Substitutions in a nanobody designed against a NadR/Ttd14 AAA domain protein

The target, a NadR/Ttd14 AAA domain-containing protein from a Chloroflexota bacterium, has this sequence: MAPRIYIVGGPGSGKTTLAEALADRFGMAVLHLDEHLDWRGLPGGVRLERDAAGHPSEAMLAARKALLAEHLAREGWIVEGAEPVFIDLVAESSDLIVWCDVPFAMAALRIVRRHIRADLAGTNAFSGYRRLYRFLRSVRQRYARTPEDVGEQWTRAALVAAAERHHSKVVRITGGSPTRSLDAVLGRLSAQLQRR

The starting binder is a 120-residue nanobody: EVQLVESGGGLVQPGGSLRLSCAASGFTISDYSMAWFRQAPGKEREFVAESSRSGLTAYGASVVGRFTMSRDDSKNTVYLQMNSLRAEDTAVYYCAAKRYWDGFIAPAYWGQGTLVTVSS

Here is the predicted structure of the unmutated complex.
């Protein structure tokens, strides 16, 4: 039976690594919803698919909704990302919601470690102390703010609220190794698929 | 050195077809989202198509149903099949690549572009 898995969490939470590990395990594609149609930061200053405040345009959201509808129609699927407008749609369609809820200190350490590794490999397009600091500050704000404060972007408060609404389907990952996280998800997924 | 090299542009009649290629070097496209953009003279750069790392595709409203994006990870290359071409498709077409980590989107790499002219 092909599982339907929704993975949410902030930067540095490990959600992408976990999503890819699950995709490999089940031979399924991952829809990284936050990645699609977001080509900000281009040389030459081109801003595509966002309004003046930096929020996704109605056209961008409509295109993401259409892509999501196509992906959710599959027998099994994995979706990663927590755009507030789509949280409940994806959650209602899922067998399991994986909430990667790590403390800010852990997320910050992972972000810094990844930044350093990318600098040493020459692959970091965001090198520099000021950019890293501004990014870490923006992530910290998402732990502190209410859903209304940050618009269409993830906040921890929004994820807490979603986890309460869908509590019977939620497995919460607060840290640990990728292997331990994968094992916890697989164990809980087995139980959820029996209900289906 | 990271490079994206577009090819396959040229002159084509309205209603015709053309296939663009974008060969990547210095990185493996299997780890990247790949996209096509275009820029007509005097206009802003316009999103054309995107292929995610997992192979899911999205298209701009002006080209949906006419253009198809694909990727060949073994050749480290992406393609844009353009059918039913119109005069308004005339533009320089750019290949782009970006990387995604846990909600972090790095700036893109860009190619130099290839000119497509649709004219009788």
């Amino acid at each position: 039976m092909a599982p339907r898995i929704y993975i949410v969490g902030g930067p540095g939470s490990g959600k992408t690594t976990l999503a890819e590990a699950l995709a490999d395990r089940f031979g399924m594609a991952v829809l990284h919803l936050d990645e699609h149609l977001d080509w900000r930061g281009l040389p030459g200053g081109v801003r595509l698919e966002r309004d003046a405040a930096g929020h996704p345009s109605e056209a961008m959201l409509a295109a993401r909704k259409a892509l999501l509808a196509e992906h959710l129609a599959r027998e099994g699927w994995i979706v990663e990302g927590a755009e507030p407008v789509f949280i409940d749609l994806v959650a209602e369609s899922s067998d399991l919601i994986v909430w990667c809820d790590v403390p800010f200190a852990m997320a910050a350490l992972r972000i810094v470690r990844r930044h350093i590794r990318a600098d040493l490999a020459g692959t970091n397009a965001f090198s520099g102390y000021r950019r890293l600091y501004r990014f870490l500050r923006s992530v910290r704000q998402r732990y502190a703010r209410t859903p209304e404060d940050v618009g269409e972007q993830w906040t921890r408060a929004a994820l807490v609220a979603a986890a309460e609404r869908h509590h019977s389907k939620v497995v919460r990952i607060t840290g640990g190794s990728p292997t331990r996280s994968l094992d916890a998800v697989l164990g809980r997924l087995s139980a959820q698929l029996q209900r289906r | 050195e990271v490079q994206l090299v577009e090819s396959g542009g040229g002159l084509v009649q309205p209603g015709g077809s053309l296939r663009l290629s974008c060969a990547a070097s210095g990185f493996t496209i299997s780890d990247y989202s790949m996209a096509w953009f275009r820029q007509a003279p005097g206009k802003e750069r316009e999103f054309v198509a995107e292929s995610s790392r997992s192979g899911l595709t999205a298209y701009g409203a002006s080209v949906v149903g006419r253009f198809t994006m694909s990727r060949d990870d073994s050749k480290n290359t992406v393609y844009l099949q353009m059918n039913s071409l119109r005069a308004e498709d005339t533009a320089v077409y750019y290949c782009a690549a970006k990387r995604y980590w846990d909600g972090f989107i790095a700036p893109a790499y860009w190619g130099q572009g290839t000119l497509v002219t649709v004219s009788s």

The site includes the target's glycine-rich loop around G12 and K15, a stretch from V30 to W39, and helices bearing L67 and R114. Numbering runs sequentially along each chain, with no antibody scheme. All structures and changes in binding here are computed, not measured. Each variant is compared with its parent, the best design up to that point.

The first variant is L56E+I105S. Binder L56, in CDR2, rests against target L31, while I105, in CDR3, lies against target D38. The pair is predicted to impair binding severely, and the complex cannot be placed reliably. Replacing hydrophobic side chains with polar ones may sacrifice packing, though either substitution could be responsible.

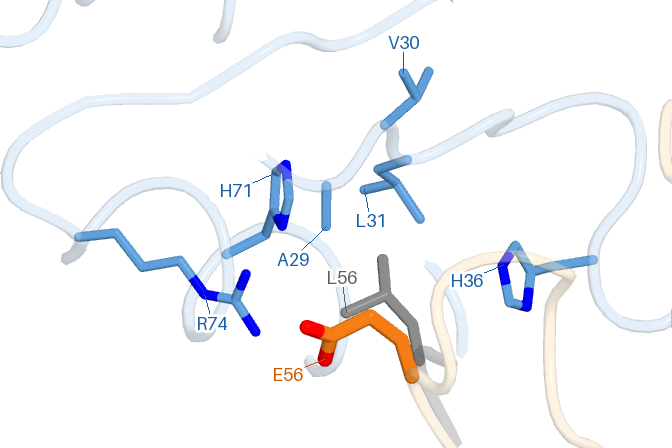
L56E overlaid on the parent's pose near target L31, H71 and R74, with the old side chain gray, the new one orange and target residues blue. Throughout, dashed lines are the polar contacts of just the one model drawn; the text follows the consensus of the predictions, so the two can differ.

S54L changes a CDR2 serine that touches target A29 and hydrogen-bonds to the backbone of target V30. This variant is less likely to bind, by the model, and has no dependable pose. Leucine cannot make that hydrogen bond and may be too bulky so near the target's strand.

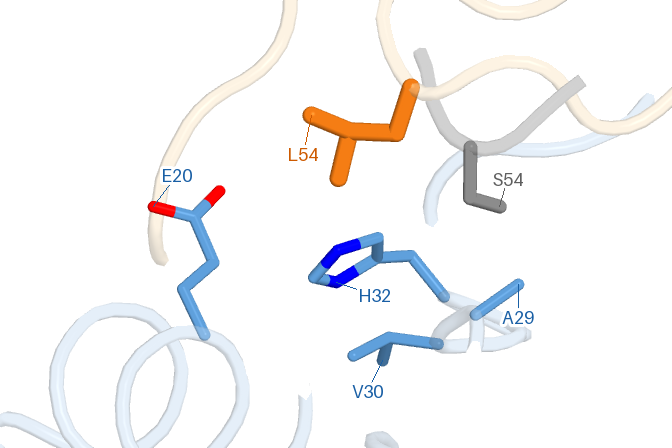
S54L beside target A29, V30 and H32.

P107E replaces a CDR3 proline lying against target A125 and F126. Predicted binding is essentially unchanged. The glutamate only grazes target T123 and A125; elsewhere, binder A108 gains contact with target L42 and binder Y100 loses its hydrogen bond to target E80. The proline's packing seems dispensable in this parent.

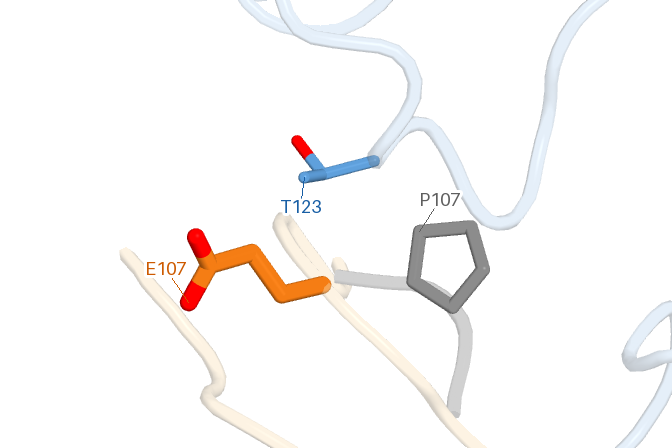
P107E near target T123, with the parent overlaid on the variant's pose.

In R53S+A108D, the CDR2 arginine starts with salt bridges to target E20 and E35 and a hydrogen bond to target H32, and the CDR3 alanine touches target W39. The combination is predicted to impair binding, and its placement is uncertain. Removing a positive charge and adding a negative one plausibly suits this acidic region poorly, but the two effects cannot be separated.

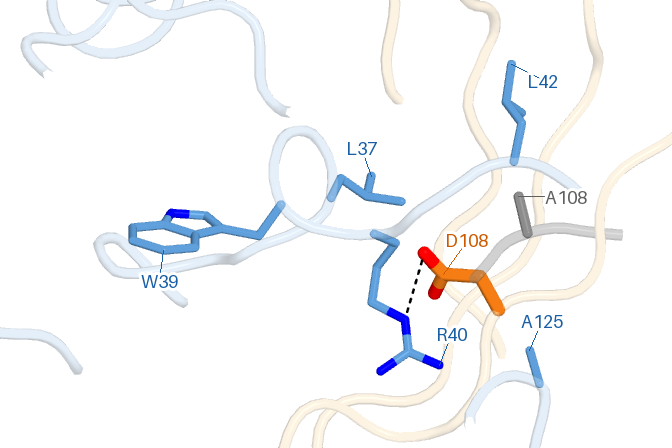
A108D near target L37, W39 and L42.

K98R+D102G alters CDR3 in two places. Binder K98 lies on target W39 and hydrogen-bonds to the backbone of target E35 and D38. Binder D102 hydrogen-bonds to the backbone of target G14 and K15, although it also sits near the like charge of target E80. By the model, the variant is less likely to bind, and no trustworthy pose emerges. Glycine leaves no side chain to engage the loop, and arginine may fit lysine's space badly.

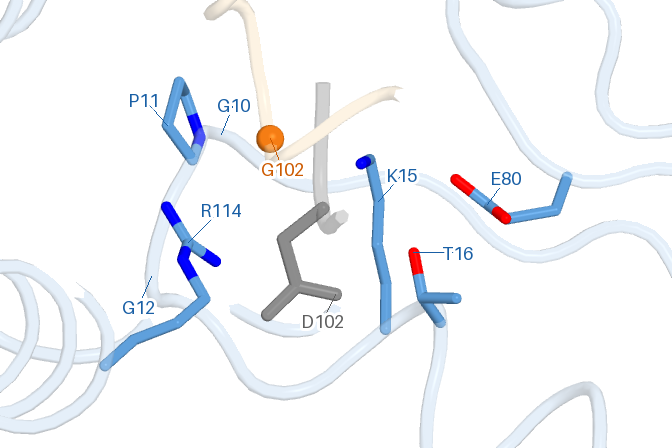
D102G beside target G12, K15, T16 and E80.

A96V+P107F enlarges binder A96, which touches target W39, and binder P107, which meets target A125 and F126. The likelihood of binding stays about level in the model. Valine keeps the W39 contact, while phenylalanine merely brushes target A118 and T123. The pose shifts, giving framework F37 and F47 new contacts but pulling binder S54 and L56 off target V30 and L31, so gains and losses may cancel.

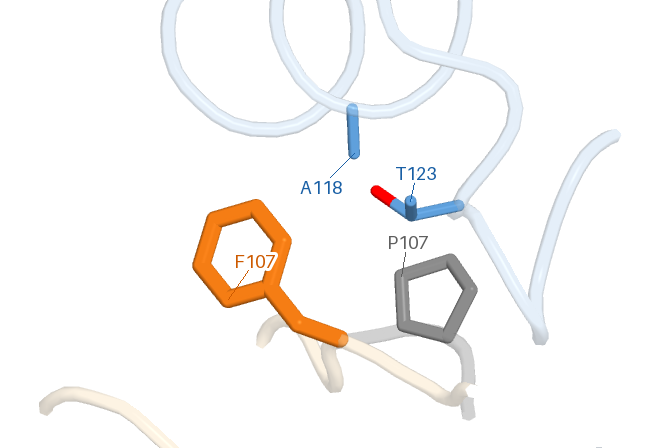
P107F near target A118 and T123, with the parent overlaid on the variant's pose.

In A58L+I105F, the CDR2 alanine hardly reaches target L37, and the CDR3 isoleucine rests on target D38. The pair is predicted to leave binding much as it is. Leucine now reaches target H36, M60, A63 and R64, but phenylalanine only skims target F126. New packing at one position may be offset by its loss at the other.

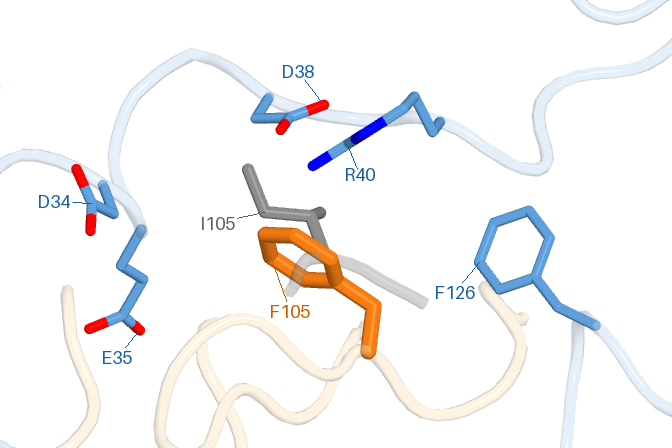
I105F near target E35, D38 and F126.

S33T+L56Y changes a CDR1 serine that hydrogen-bonds to target E35 and touches target W39, along with the leucine on target L31. This pair is predicted to improve binding and becomes the parent. Threonine preserves the E35 hydrogen bond. Tyrosine keeps L31, extends to target L67, E70 and H71, and hydrogen-bonds to target H71 and R74. A ring with a polar tip suits such a mixed surface, making tyrosine the likelier contributor, although it is not tested alone.

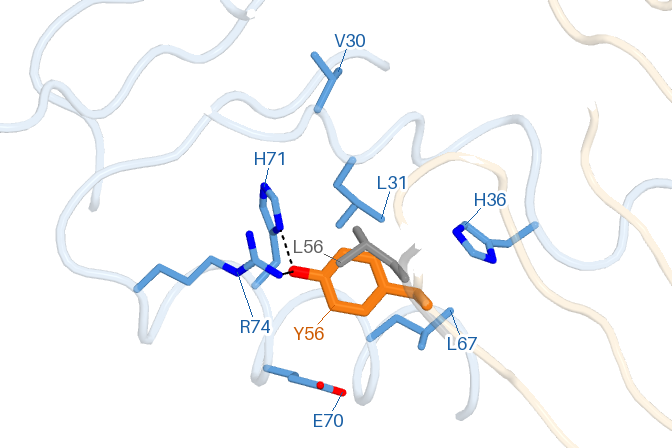
L56Y among target L31, L67, E70, H71 and R74.

Y56L+A108L removes that tyrosine, with its contacts from target L31 to R74, and enlarges binder A108, now touching target L42. The variant is less likely to bind, by the model. Binder L56 retains only target L31, L108 meets target W39 and G41, and binder F104 loses target F135. This fits a useful role for the tyrosine, though L108 may share the blame.

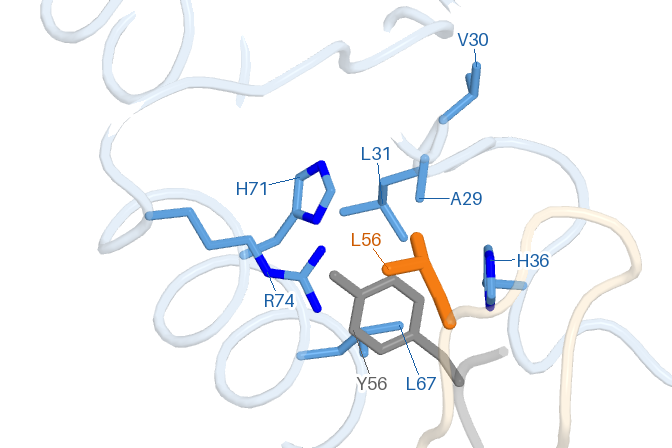
Y56L among target L31, L67, H71 and R74.

A35S+Y100F adds a hydroxyl to the CDR1 alanine against target W39 and removes one from the CDR3 tyrosine against target D34 and E35. These small changes are predicted to impair binding greatly, leaving the pose unresolved. Serine may be too polar beside tryptophan, or the tyrosine hydroxyl may matter among acidic residues. It bonds to target E80 in the starting design but not in this parent, so the contacts do not fully explain the loss.

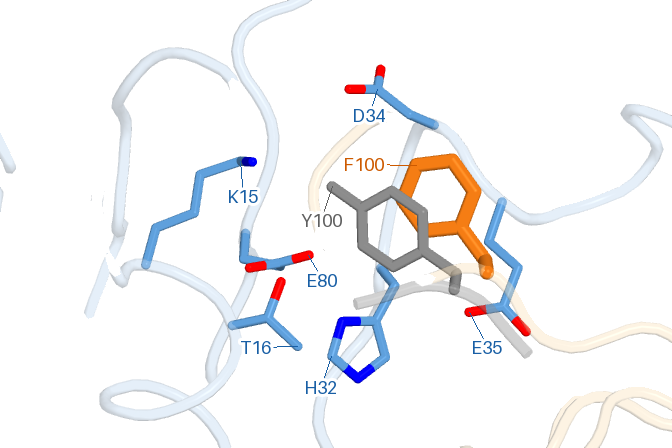
Y100F near target H32, D34, E35 and E80.

D102E+A108M lengthens two binder side chains. In this parent, D102 hydrogen-bonds along the target backbone from G12 to K15 and forms a salt bridge with K15, while A108 touches target L42. The model makes this variant less likely to bind and cannot settle its position. Glutamate keeps the charge but may overshoot the loop; methionine could also be crowding its neighbours.

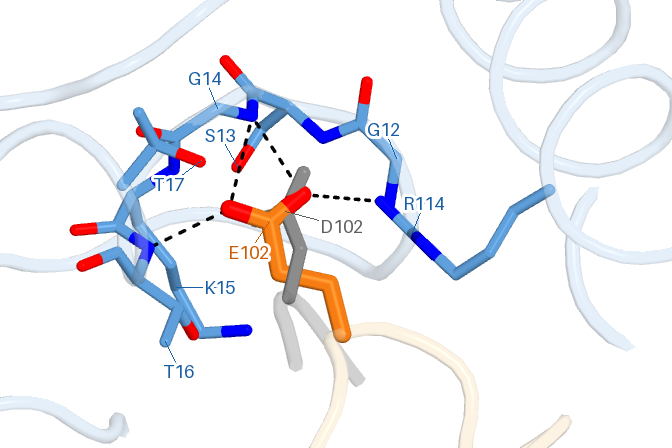
D102E beside the target loop from G12 to T17.

D102H changes only that aspartate, with its backbone hydrogen bonds and salt bridge to target K15. It is predicted to impair binding sharply, and no reliable pose results. Glycine-rich loops like this commonly cradle phosphate with their backbone NH groups. A short carboxylate can plausibly fill that role, whereas histidine is bulkier and lacks the negative charge. That reading also fits the glycine and glutamate variants.

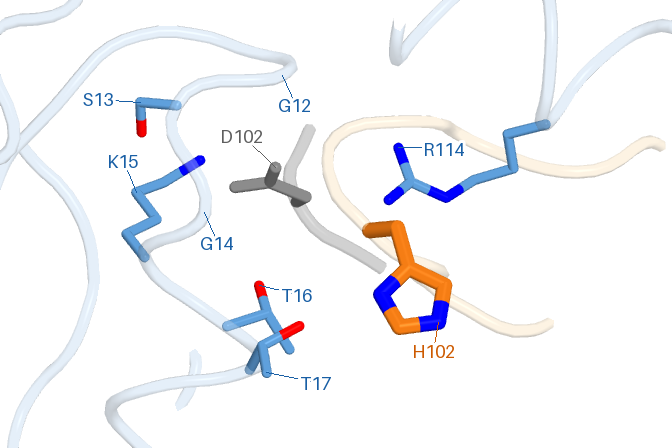
D102H overlaid on the parent's pose beside target G12, G14, K15 and T16.

A58L+I105F is now tried on the parent carrying T33 and Y56, where binder A58 has no consistent contact and I105 scarcely meets target D38. This time the variant is more likely to bind, by the model, and both substitutions are carried forward. Leucine nestles against target H36, A63, R64 and L67, and phenylalanine lies against target E35 and D38. Binder Y56 also touches L67, so it and L58 may form a shared patch, and I105 now has little packing to lose. A neutral result evidently need not hold on another parent.

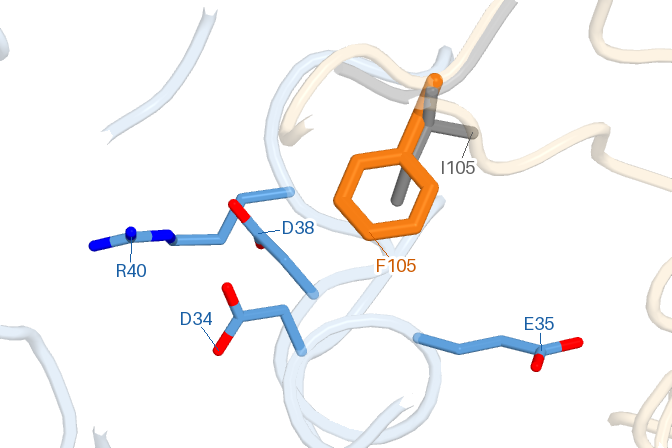
I105F near target D34, E35 and D38.

F104Y adds a hydroxyl to a CDR3 ring resting on target R114 and F135. It is predicted to improve binding, and the variant becomes the parent. Tyrosine keeps those contacts, adds target I111 and H115, and hydrogen-bonds to H115; binder P107 also settles against target A118 and N124. The likely benefit is that the hydroxyl finds a partner without sacrificing the ring's packing.

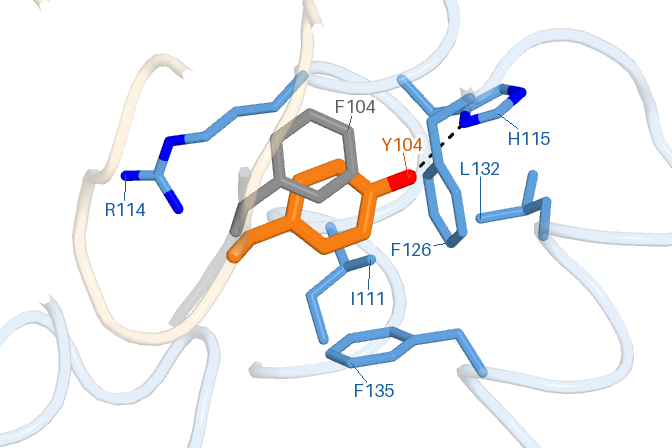
F104Y among target I111, R114, H115 and F135.

In K98L+W101S, the binder's lysine starts on target W39, hydrogen-bonded to the backbone of target L37. Its tryptophan spans target T16, T17, E20 and R114 and hydrogen-bonds to T17. The variant is far less likely to bind, by the model. Leucine keeps only W39, and serine offers just a backbone hydrogen bond to R114. Polar contacts gained elsewhere apparently cannot make up for the lost ring and amine.

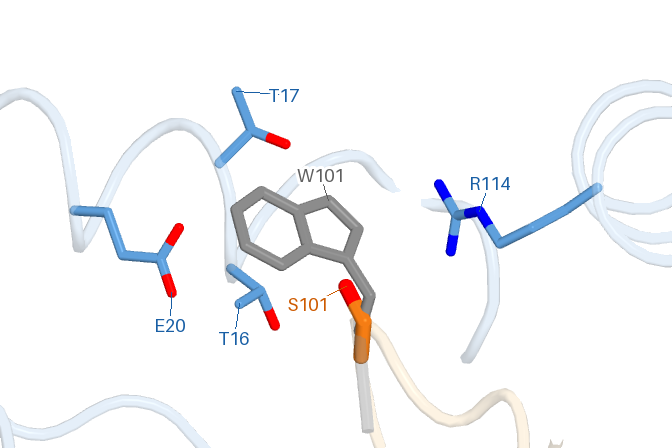
W101S near target T16, T17, E20 and R114.

K98L alone replaces the same lysine, on target W39 and bonded to the L37 backbone. It is predicted to impair binding, though less than the pair does. Leucine still touches W39 but cannot make the hydrogen bond, and binder P107 loses target A118. The lysine's amine therefore seems useful, and the larger loss with W101S suggests that the tryptophan contributes too.

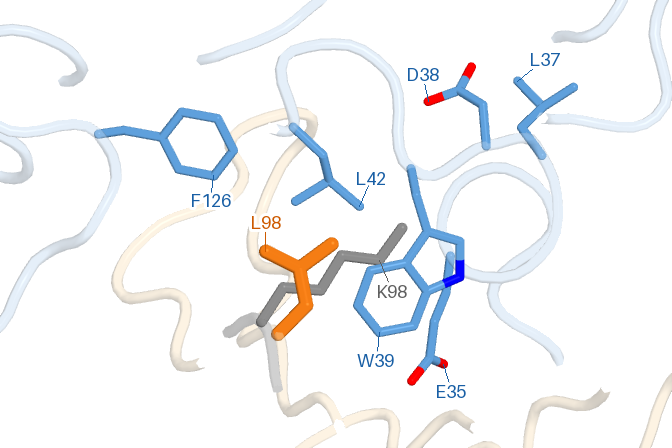
K98L near target L37, D38 and W39.

The best design overall carries S33T+L56Y+A58L+F104Y+I105F. By the model, it is far more likely to bind than the starting nanobody, although its predicted interface is only moderately certain. Its sequence is: EVQLVESGGGLVQPGGSLRLSCAASGFTISDYTMAWFRQAPGKEREFVAESSRSGYTLYGASVVGRFTMSRDDSKNTVYLQMNSLRAEDTAVYYCAAKRYWDGYFAPAYWGQGTLVTVSS

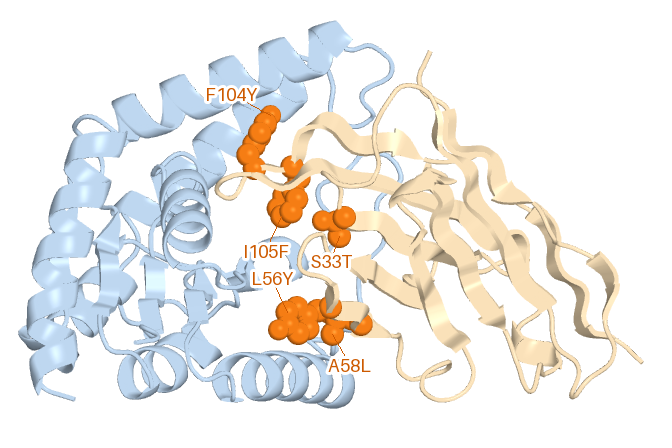
The final complex, with the target pale blue, the binder pale orange and side chains that differ from the start as orange spheres.

Against this target, the predictions favor a CDR3 that sets aspartate 102 into the target's glycine-rich loop, tryptophan 101 across target T17 and R114, and tyrosine 104 against target H115 and F135. Lysine is preferred at binder position 98, where it can both lie on target W39 and bond to nearby backbone. In CDR2, they favor serine 54 beside the target's strand, with tyrosine 56 and leucine 58 around target L67. Support for those two, like that for T33 and F105, comes from paired substitutions, as does the case for keeping binder A35, R53 and Y100.

Binder position 107 appears tolerant, at least in the starting design. The predictions argue against histidine at 102 and leucine at 54 or 98, and more tentatively against other replacements at 102, glutamate at 56 or larger residues at 108. Broadly, they favor preserving hydrogen bonds to the target's backbone while adding side chains that pack against its helices and reach their polar groups.